# Substitutions in a minibinder against nitrate reductase

The target was nitrate reductase from Hyphomicrobiales.

Target sequence: MARLFFRRGSAGEAAPDAARELAAKARALLGVGEETTISISEIACGDPACGGAETVVLVMRPGRRTEAAKLMKPLSTVTDAELAEALQPLLDVTA

Starting binder sequence: QGYFLEFPPEYGVRYVPIDTKDPRLAREFLREIGKSLNEFAKAKSSQERFELLLRTAQRVRERLENQ

This is the structural model for those sequences.
């Protein structure tokens, strides 16, 4: 059964909670405000190195091209340190 | 206030939580992913799925900037 599920303001689902928590951490690490949209997705992967899934962080800042970071592991296994490492190329601090 | 999409497992993408204050962005994201469902269903690698996600988000950004 194929289904897209759209829910506003909802909380309490375990999978959405984990993804929401990771998005909040990404927002803090990048130092971006509420006008920046963060999206966390998990994509299937057949490569043994990824453990069955990869985690994608999309960062949509106002007036800027969409940026992405990818971690070769399931969303539930991403640590704070691994997230920070993956997001480092997306940091605005270049000097 | 948050939104999210949950894909069926056969598309190889599981969750697209959209943490945004702009409900138009969330609706356009849902709309653009819906238009791309056939492409997601045909993708055969994580790299293809990653590129589709990134391209979809770019299209959403472009549509909102042109409104």
């Amino acid at each position: 059964m194929a289904r897209l599920f759209f829910r506003r303001g909802s909380a309490g689902e375990a999978a959405p909670d984990a993804a929401r928590e990771l998005a909040a951490k990404a927002r803090a690490l990048l130092g971006v405000g509420e006008e920046t949209t963060i999206s966390i997705s998990e994509i299937a992967c057949g490569d043994p190195a990824c453990g069955g899934a990869e985690t994608v962080v999309l960062v949509m800042r106002p007036g800027r091209r969409t940026e992405a970071a990818k971690l070769m592991k399931p969303l539930s296994t991403v640590t704070d340190a691994e997230l920070a490492e993956a997001l480092q190329p997306l940091l605005d601090v270049t000097a | 206030q948050g939104y999210f999409l949950e894909f069926p497992p056969e598309y190889g993408v599981r969750y697209v939580p959209i943490d945004t204050k702009d409900p138009r962005l969330a609706r356009e994201f849902l709309r653009e992913i819906g238009k791309s469902l056939n492409e997601f269903a045909k993708a055969k690698s994580s790299q293809e799925r990653f590129e589709l996600l990134l391209r979809t988000a770019q299209r959403v950004r472009e549509r909102l900037e042109n409104q």

All structures and binding outcomes were computed rather than measured.

## Arg49→Ile

The Arg49→Ile variant was indistinguishable in predicted binding from the parent sequence, the best design so far, and was not kept. In the binder's second helix, isoleucine still touched target Ile43 but lost arginine's hydrogen bond to the backbone of target Ala44. New contacts elsewhere may have compensated.

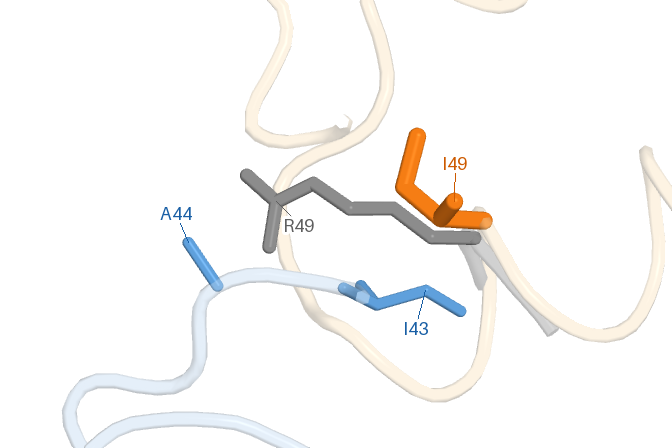
Arg49→Ile beside target Ile43 and Ala44, with the old side chain gray, the new one orange and target residues blue. Only one of the repeated predictions is pictured each time, with dashes for its possible hydrogen bonds; some don't hold up in repeat predictions, and the text doesn't count them.

## Val60→Phe

Val60→Phe likely tied with the parent sequence on binding and was dropped. Valine in the second helix had only grazed target Met60, whereas phenylalanine rested against both Met60 and Thr37. Binder Thr20 and Leu25 lost their contacts with that threonine, perhaps cancelling the gain.

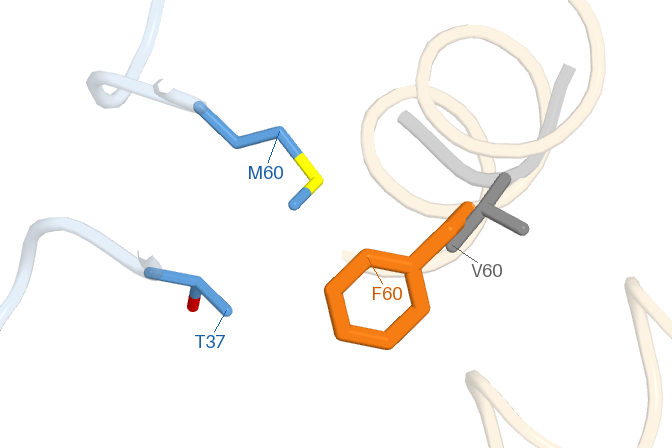
Val60→Phe beside target Thr37 and Met60.

## Leu5→Ala

Leu5→Ala was predicted to enhance affinity greatly and entered the parent sequence. This first-strand position made little contact either way: leucine brushed target Phe5, and alanine brushed target Leu4. Elsewhere, binder Arg61 gained hydrogen bonds to target Arg64 and Thr66, but the contacts did not readily explain so large an effect.

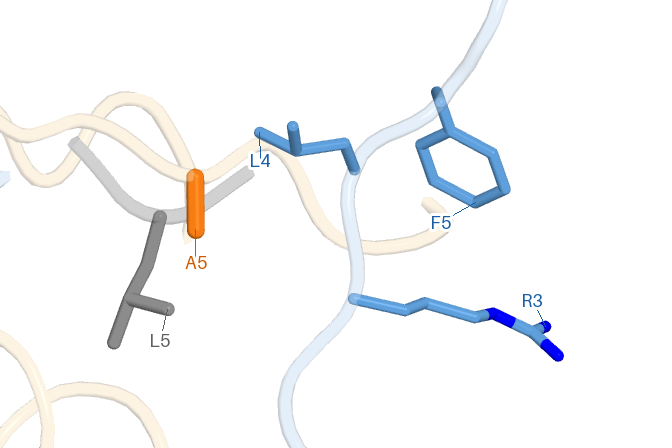
Leu5→Ala beside target Arg3, Leu4 and Phe5.

## Tyr15→Ser

Tyr15→Ser was predicted to leave binding unchanged, so the parent sequence stood. Tyrosine in the second strand had lain against target Ala15, Pro16 and Glu42. Serine made only a backbone hydrogen bond with Glu42, suggesting that the ring was dispensable.

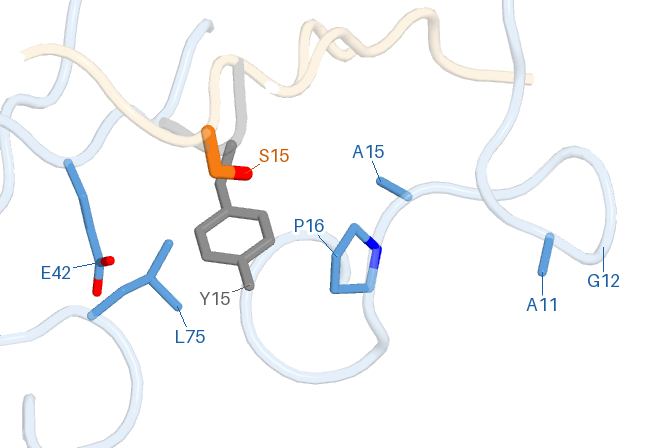
Tyr15→Ser beside target Ala15, Pro16 and Glu42.

## Gly2→Glu

Computed affinity following Gly2→Glu turned out unchanged, and glycine stayed. Glutamate converted a marginal first-strand contact with target Arg20 into packing and a salt bridge. The cost of drawing both charges out of water may have offset their attraction.

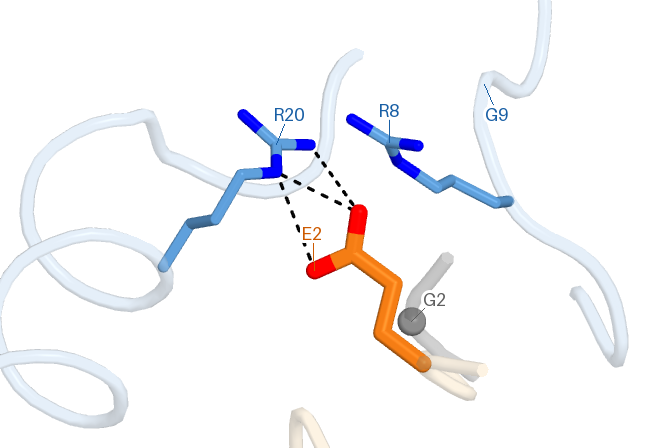
Gly2→Glu beside target Arg8, Gly9 and Arg20.

## Arg14→Tyr and Tyr15→Ser

Arg14→Tyr with Tyr15→Ser was likely an improvement, and both were carried forward. Position 14, in the second strand, kept its backbone hydrogen bond with target Glu42 but traded a salt bridge to that residue for packing against target Glu42, Ile43, Ala44 and Ala53. Serine again gave up the packing at position 15. Since that substitution alone had been neutral, the gain probably came from binder Tyr14, whose broad ring could cover this largely nonpolar patch.

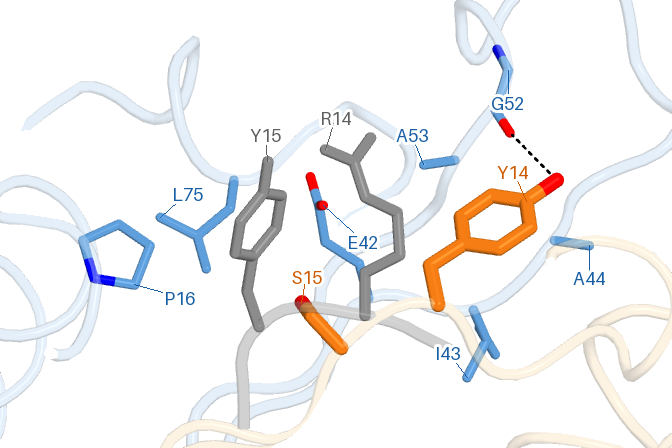
Arg14→Tyr and Tyr15→Ser beside target Pro16, Glu42, Ile43, Ala44 and Ala53.

## Tyr3→Phe

Set against the parent sequence, Tyr3→Phe showed equivalent modelled binding and was not adopted. Tyrosine in the first strand had leaned on target Phe6, while phenylalanine found no stable partner, implying that this aromatic contact contributed little.

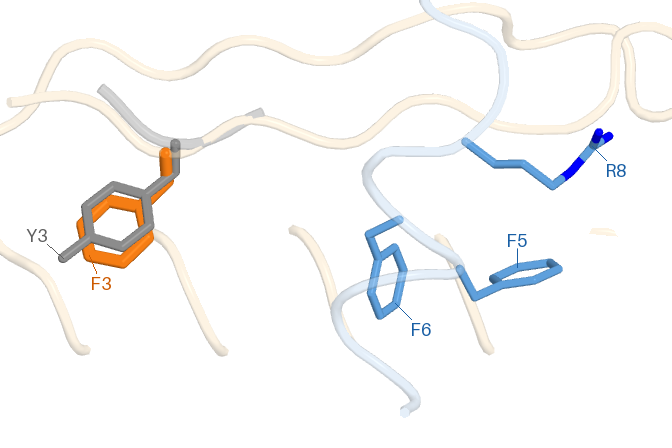
Tyr3→Phe beside target Phe5, Phe6 and Arg8.

## Ala5→Lys

Ala5→Lys likely matched the parent sequence on binding, and alanine remained. Its faint contact with target Leu4 disappeared, and lysine formed no lasting replacement. Tolerance of this long side chain argued against small size alone explaining alanine's earlier advantage.

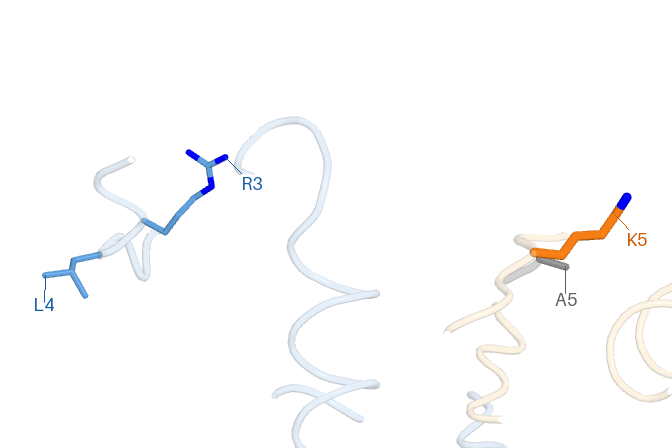
Ala5→Lys beside target Arg3 and Leu4.

## Arg61→Lys

Arg61→Lys, in the binder's second helix, was predicted to preserve affinity and was set aside. Lysine retained the contact with target Met60 and the hydrogen bonds to the backbone of target Arg61 and Arg64. It lost the bond to target Thr66 but added packing against target Arg61, apparently an even exchange.

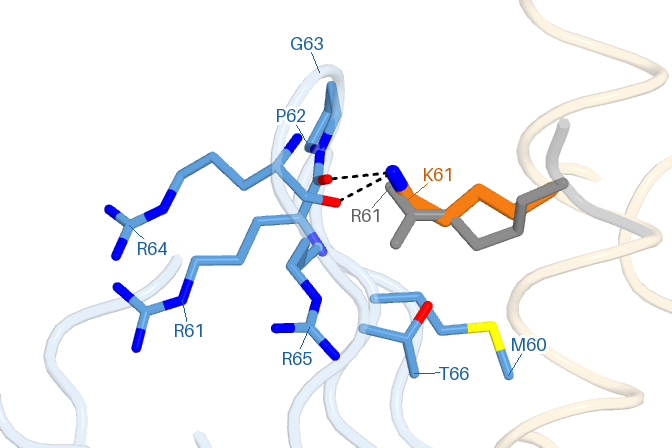
Binder Arg61→Lys beside target Met60, Arg61, Arg64 and Thr66.

## Glu6→Gln and Tyr14→Asn

Glu6→Gln with Tyr14→Asn was predicted to weaken binding, and neither was kept. Glutamine added a backbone hydrogen bond between the binder's first strand and target Arg3. Asparagine preserved the backbone bond with target Glu42 but lost all the ring's packing on target Glu42, Ile43, Ala44 and Ala53. That loss was the more plausible cause, although neither substitution was tested alone.

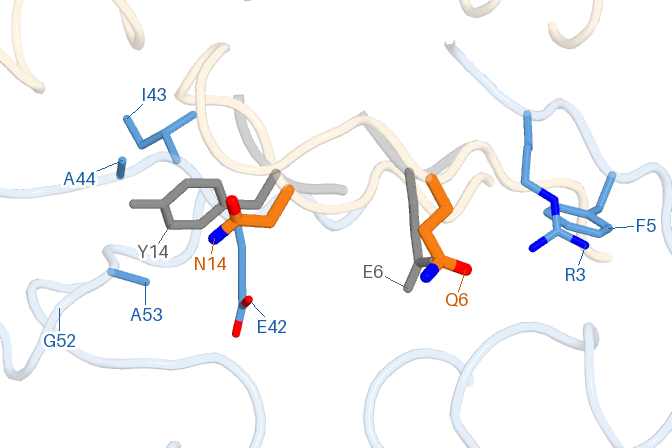
Tyr14→Asn and Glu6→Gln beside target Arg3, Glu42, Ile43, Ala44 and Ala53.

## Arg61→Gln

Predicted affinity after Arg61→Gln was unchanged, and arginine stayed. Glutamine reproduced the packing on target Met60 and the hydrogen bonds to target Arg61, Arg64 and Thr66, suggesting that positive charge was unnecessary here.

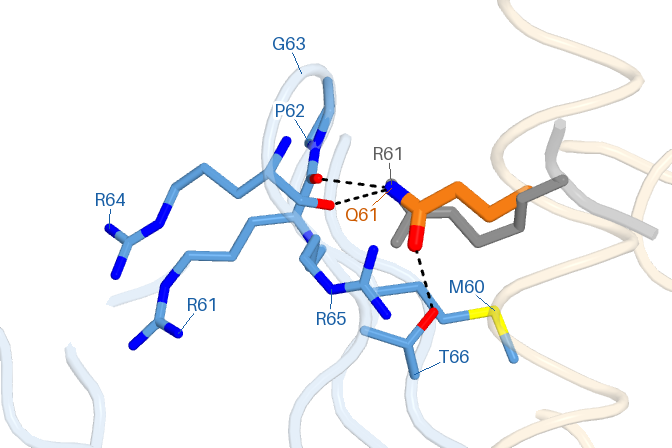
Binder Arg61→Gln beside target Met60, Arg61, Arg64 and Thr66.

## Pro17→Phe

Pro17→Phe was likely an improvement and joined the parent sequence. Like proline, phenylalanine in the second strand contacted target Ala19 and Ile40, with hydrogen bonds from its backbone to target Ser39 and Ile40. It also reached Arg20 and Ala23 in the target's helix. The larger ring presumably buried more surface between that helix and the neighboring strand while preserving strand pairing.

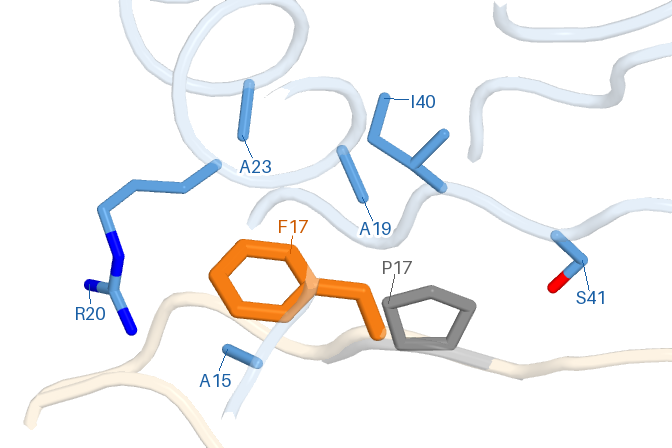
Pro17→Phe beside target Ala19, Arg20, Ala23 and Ile40.

## Ser15→Arg and Leu54→Tyr

The variant combining Ser15→Arg and Leu54→Tyr was indistinguishable from the parent sequence in computed binding and was dropped. Arginine added packing and a salt bridge with target Glu42. Tyrosine in the second helix kept leucine's contact with target Thr66 and hydrogen-bonded to its backbone. These polar additions may merely have replaced interactions with water.

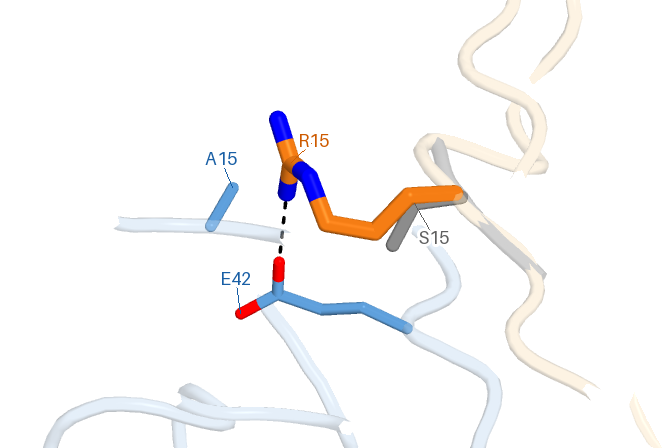
Ser15→Arg beside target Ala15 and Glu42.

## Arg61→Val

Arg61→Val likely tied on binding and was not retained. Valine still touched target Met60 but could not form arginine's hydrogen bonds to target Arg61, Arg64 and Thr66. Either these mattered little, or new contacts, including binder Leu25 against target Met60, compensated.

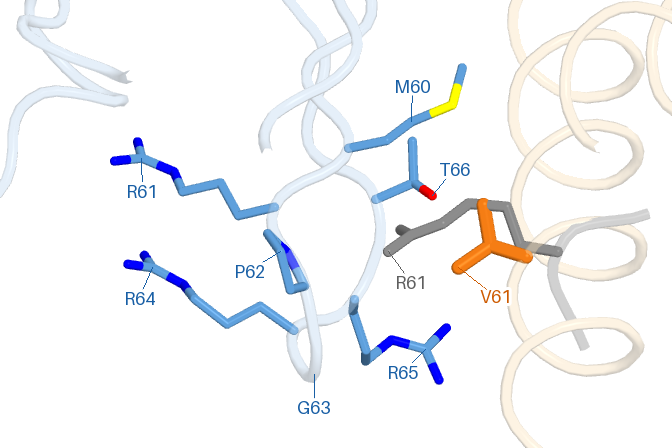
Binder Arg61→Val beside target Met60, Arg61, Arg64 and Thr66.

## Ile18→Val and Arg61→Gln

Ile18→Val with Arg61→Gln was expected to preserve affinity, and the parent sequence stood. Like isoleucine, valine in the second strand only skimmed target Thr37, Ile38 and Ser39. Glutamine again maintained arginine's contacts, so little changed at either site.

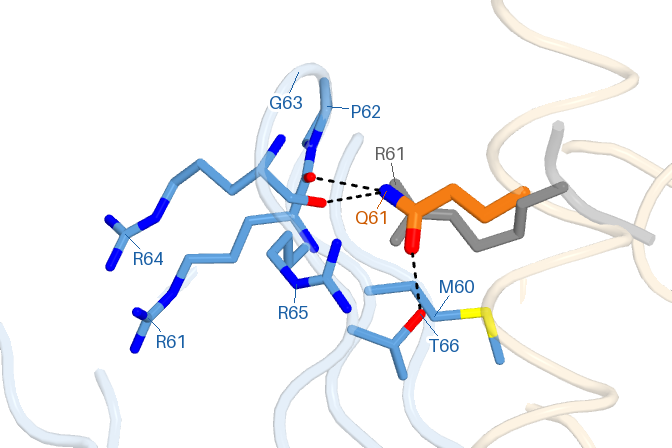
Binder Arg61→Gln beside target Met60, Arg61, Arg64 and Thr66.

## Phe50→Tyr

Phe50→Tyr was predicted to leave binding unchanged and was not adopted. From the second helix, both rings sat against target Val56, Ala68 and Lys70, and the added hydroxyl found no hydrogen-bonding partner on the target.

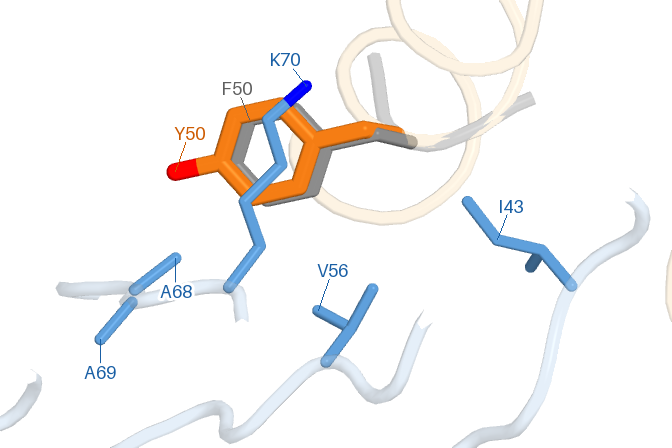
Phe50→Tyr beside target Val56, Ala68 and Lys70.

## Glu6→Lys and Gln58→Tyr

Modelled affinity following Glu6→Lys with Gln58→Tyr turned out unchanged, and neither was kept. Lysine removed a negative charge near target Glu13 and met target Phe5. Tyrosine in the second helix added packing on target Arg65 but lost the hydrogen bond to the side chain of target Thr66, keeping the one to its backbone. The effects may have been small or opposed.

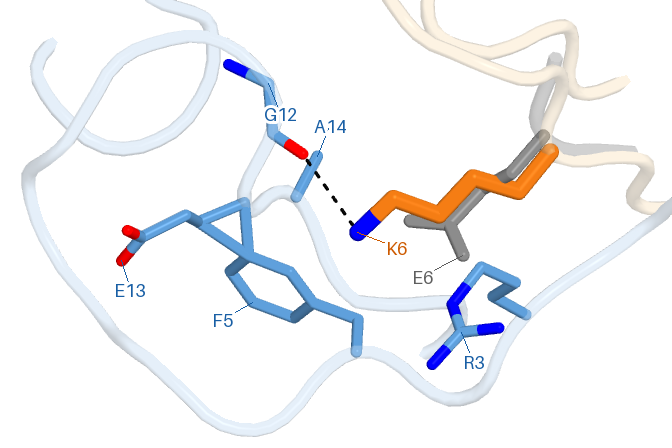
Glu6→Lys beside target Phe5 and Glu13.

## Ser15→Phe

Ser15→Phe was likely neutral, and serine remained. Phenylalanine kept the backbone bond with target Glu42 and added packing against target Ile40, Ser41, Glu42 and Leu75. The contacts did not explain why this brought no predicted benefit.

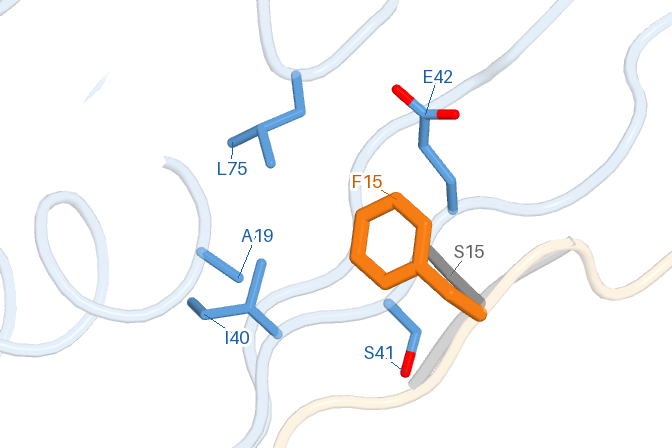
Ser15→Phe beside target Ile40, Ser41, Glu42 and Leu75.

## The best design and what the predictions favored

The best design combined Leu5→Ala, Arg14→Tyr, Tyr15→Ser and Pro17→Phe. Its interface was modelled with confidence, and its predicted binding was far better than that of the starting binder.

Final sequence: QGYFAEFPPEYGVYSVFIDTKDPRLAREFLREIGKSLNEFAKAKSSQERFELLLRTAQRVRERLENQ

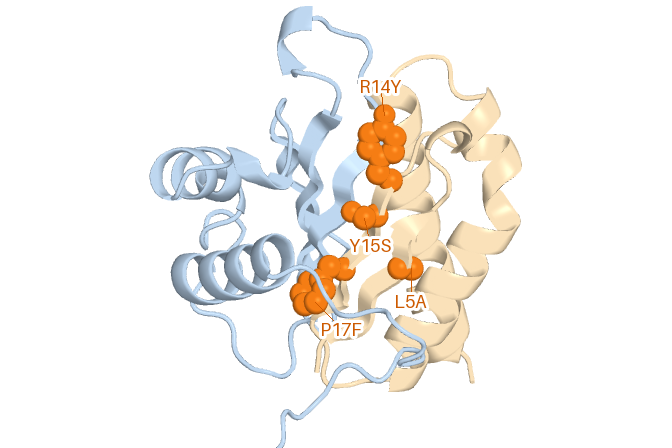
The final complex, with the target pale blue, the binder pale orange and the substituted side chains as orange spheres.

The predictions favored a binder whose second strand paired with the target backbone from Ile38 to Glu42 and presented aromatic side chains at positions 14 and 17. Binder Tyr14 covered the patch around target Ile43, Ala44 and Ala53, while binder Phe17 reached the target helix. The second helix supplied another contact surface, with phenylalanine or tyrosine at position 50 against target Val56, Ala68 and Lys70. Binder Asp19 and Lys21 formed salt bridges with target Arg27 and Glu34, respectively, although their importance went untested.

Positions 15 and 61 tolerated varied side chains, and additional salt bridges brought no predicted gain. The choices to avoid appeared to be giving up the ring at position 14 or 17 and, for reasons the contacts left unclear, placing leucine at position 5, where alanine and lysine fared alike.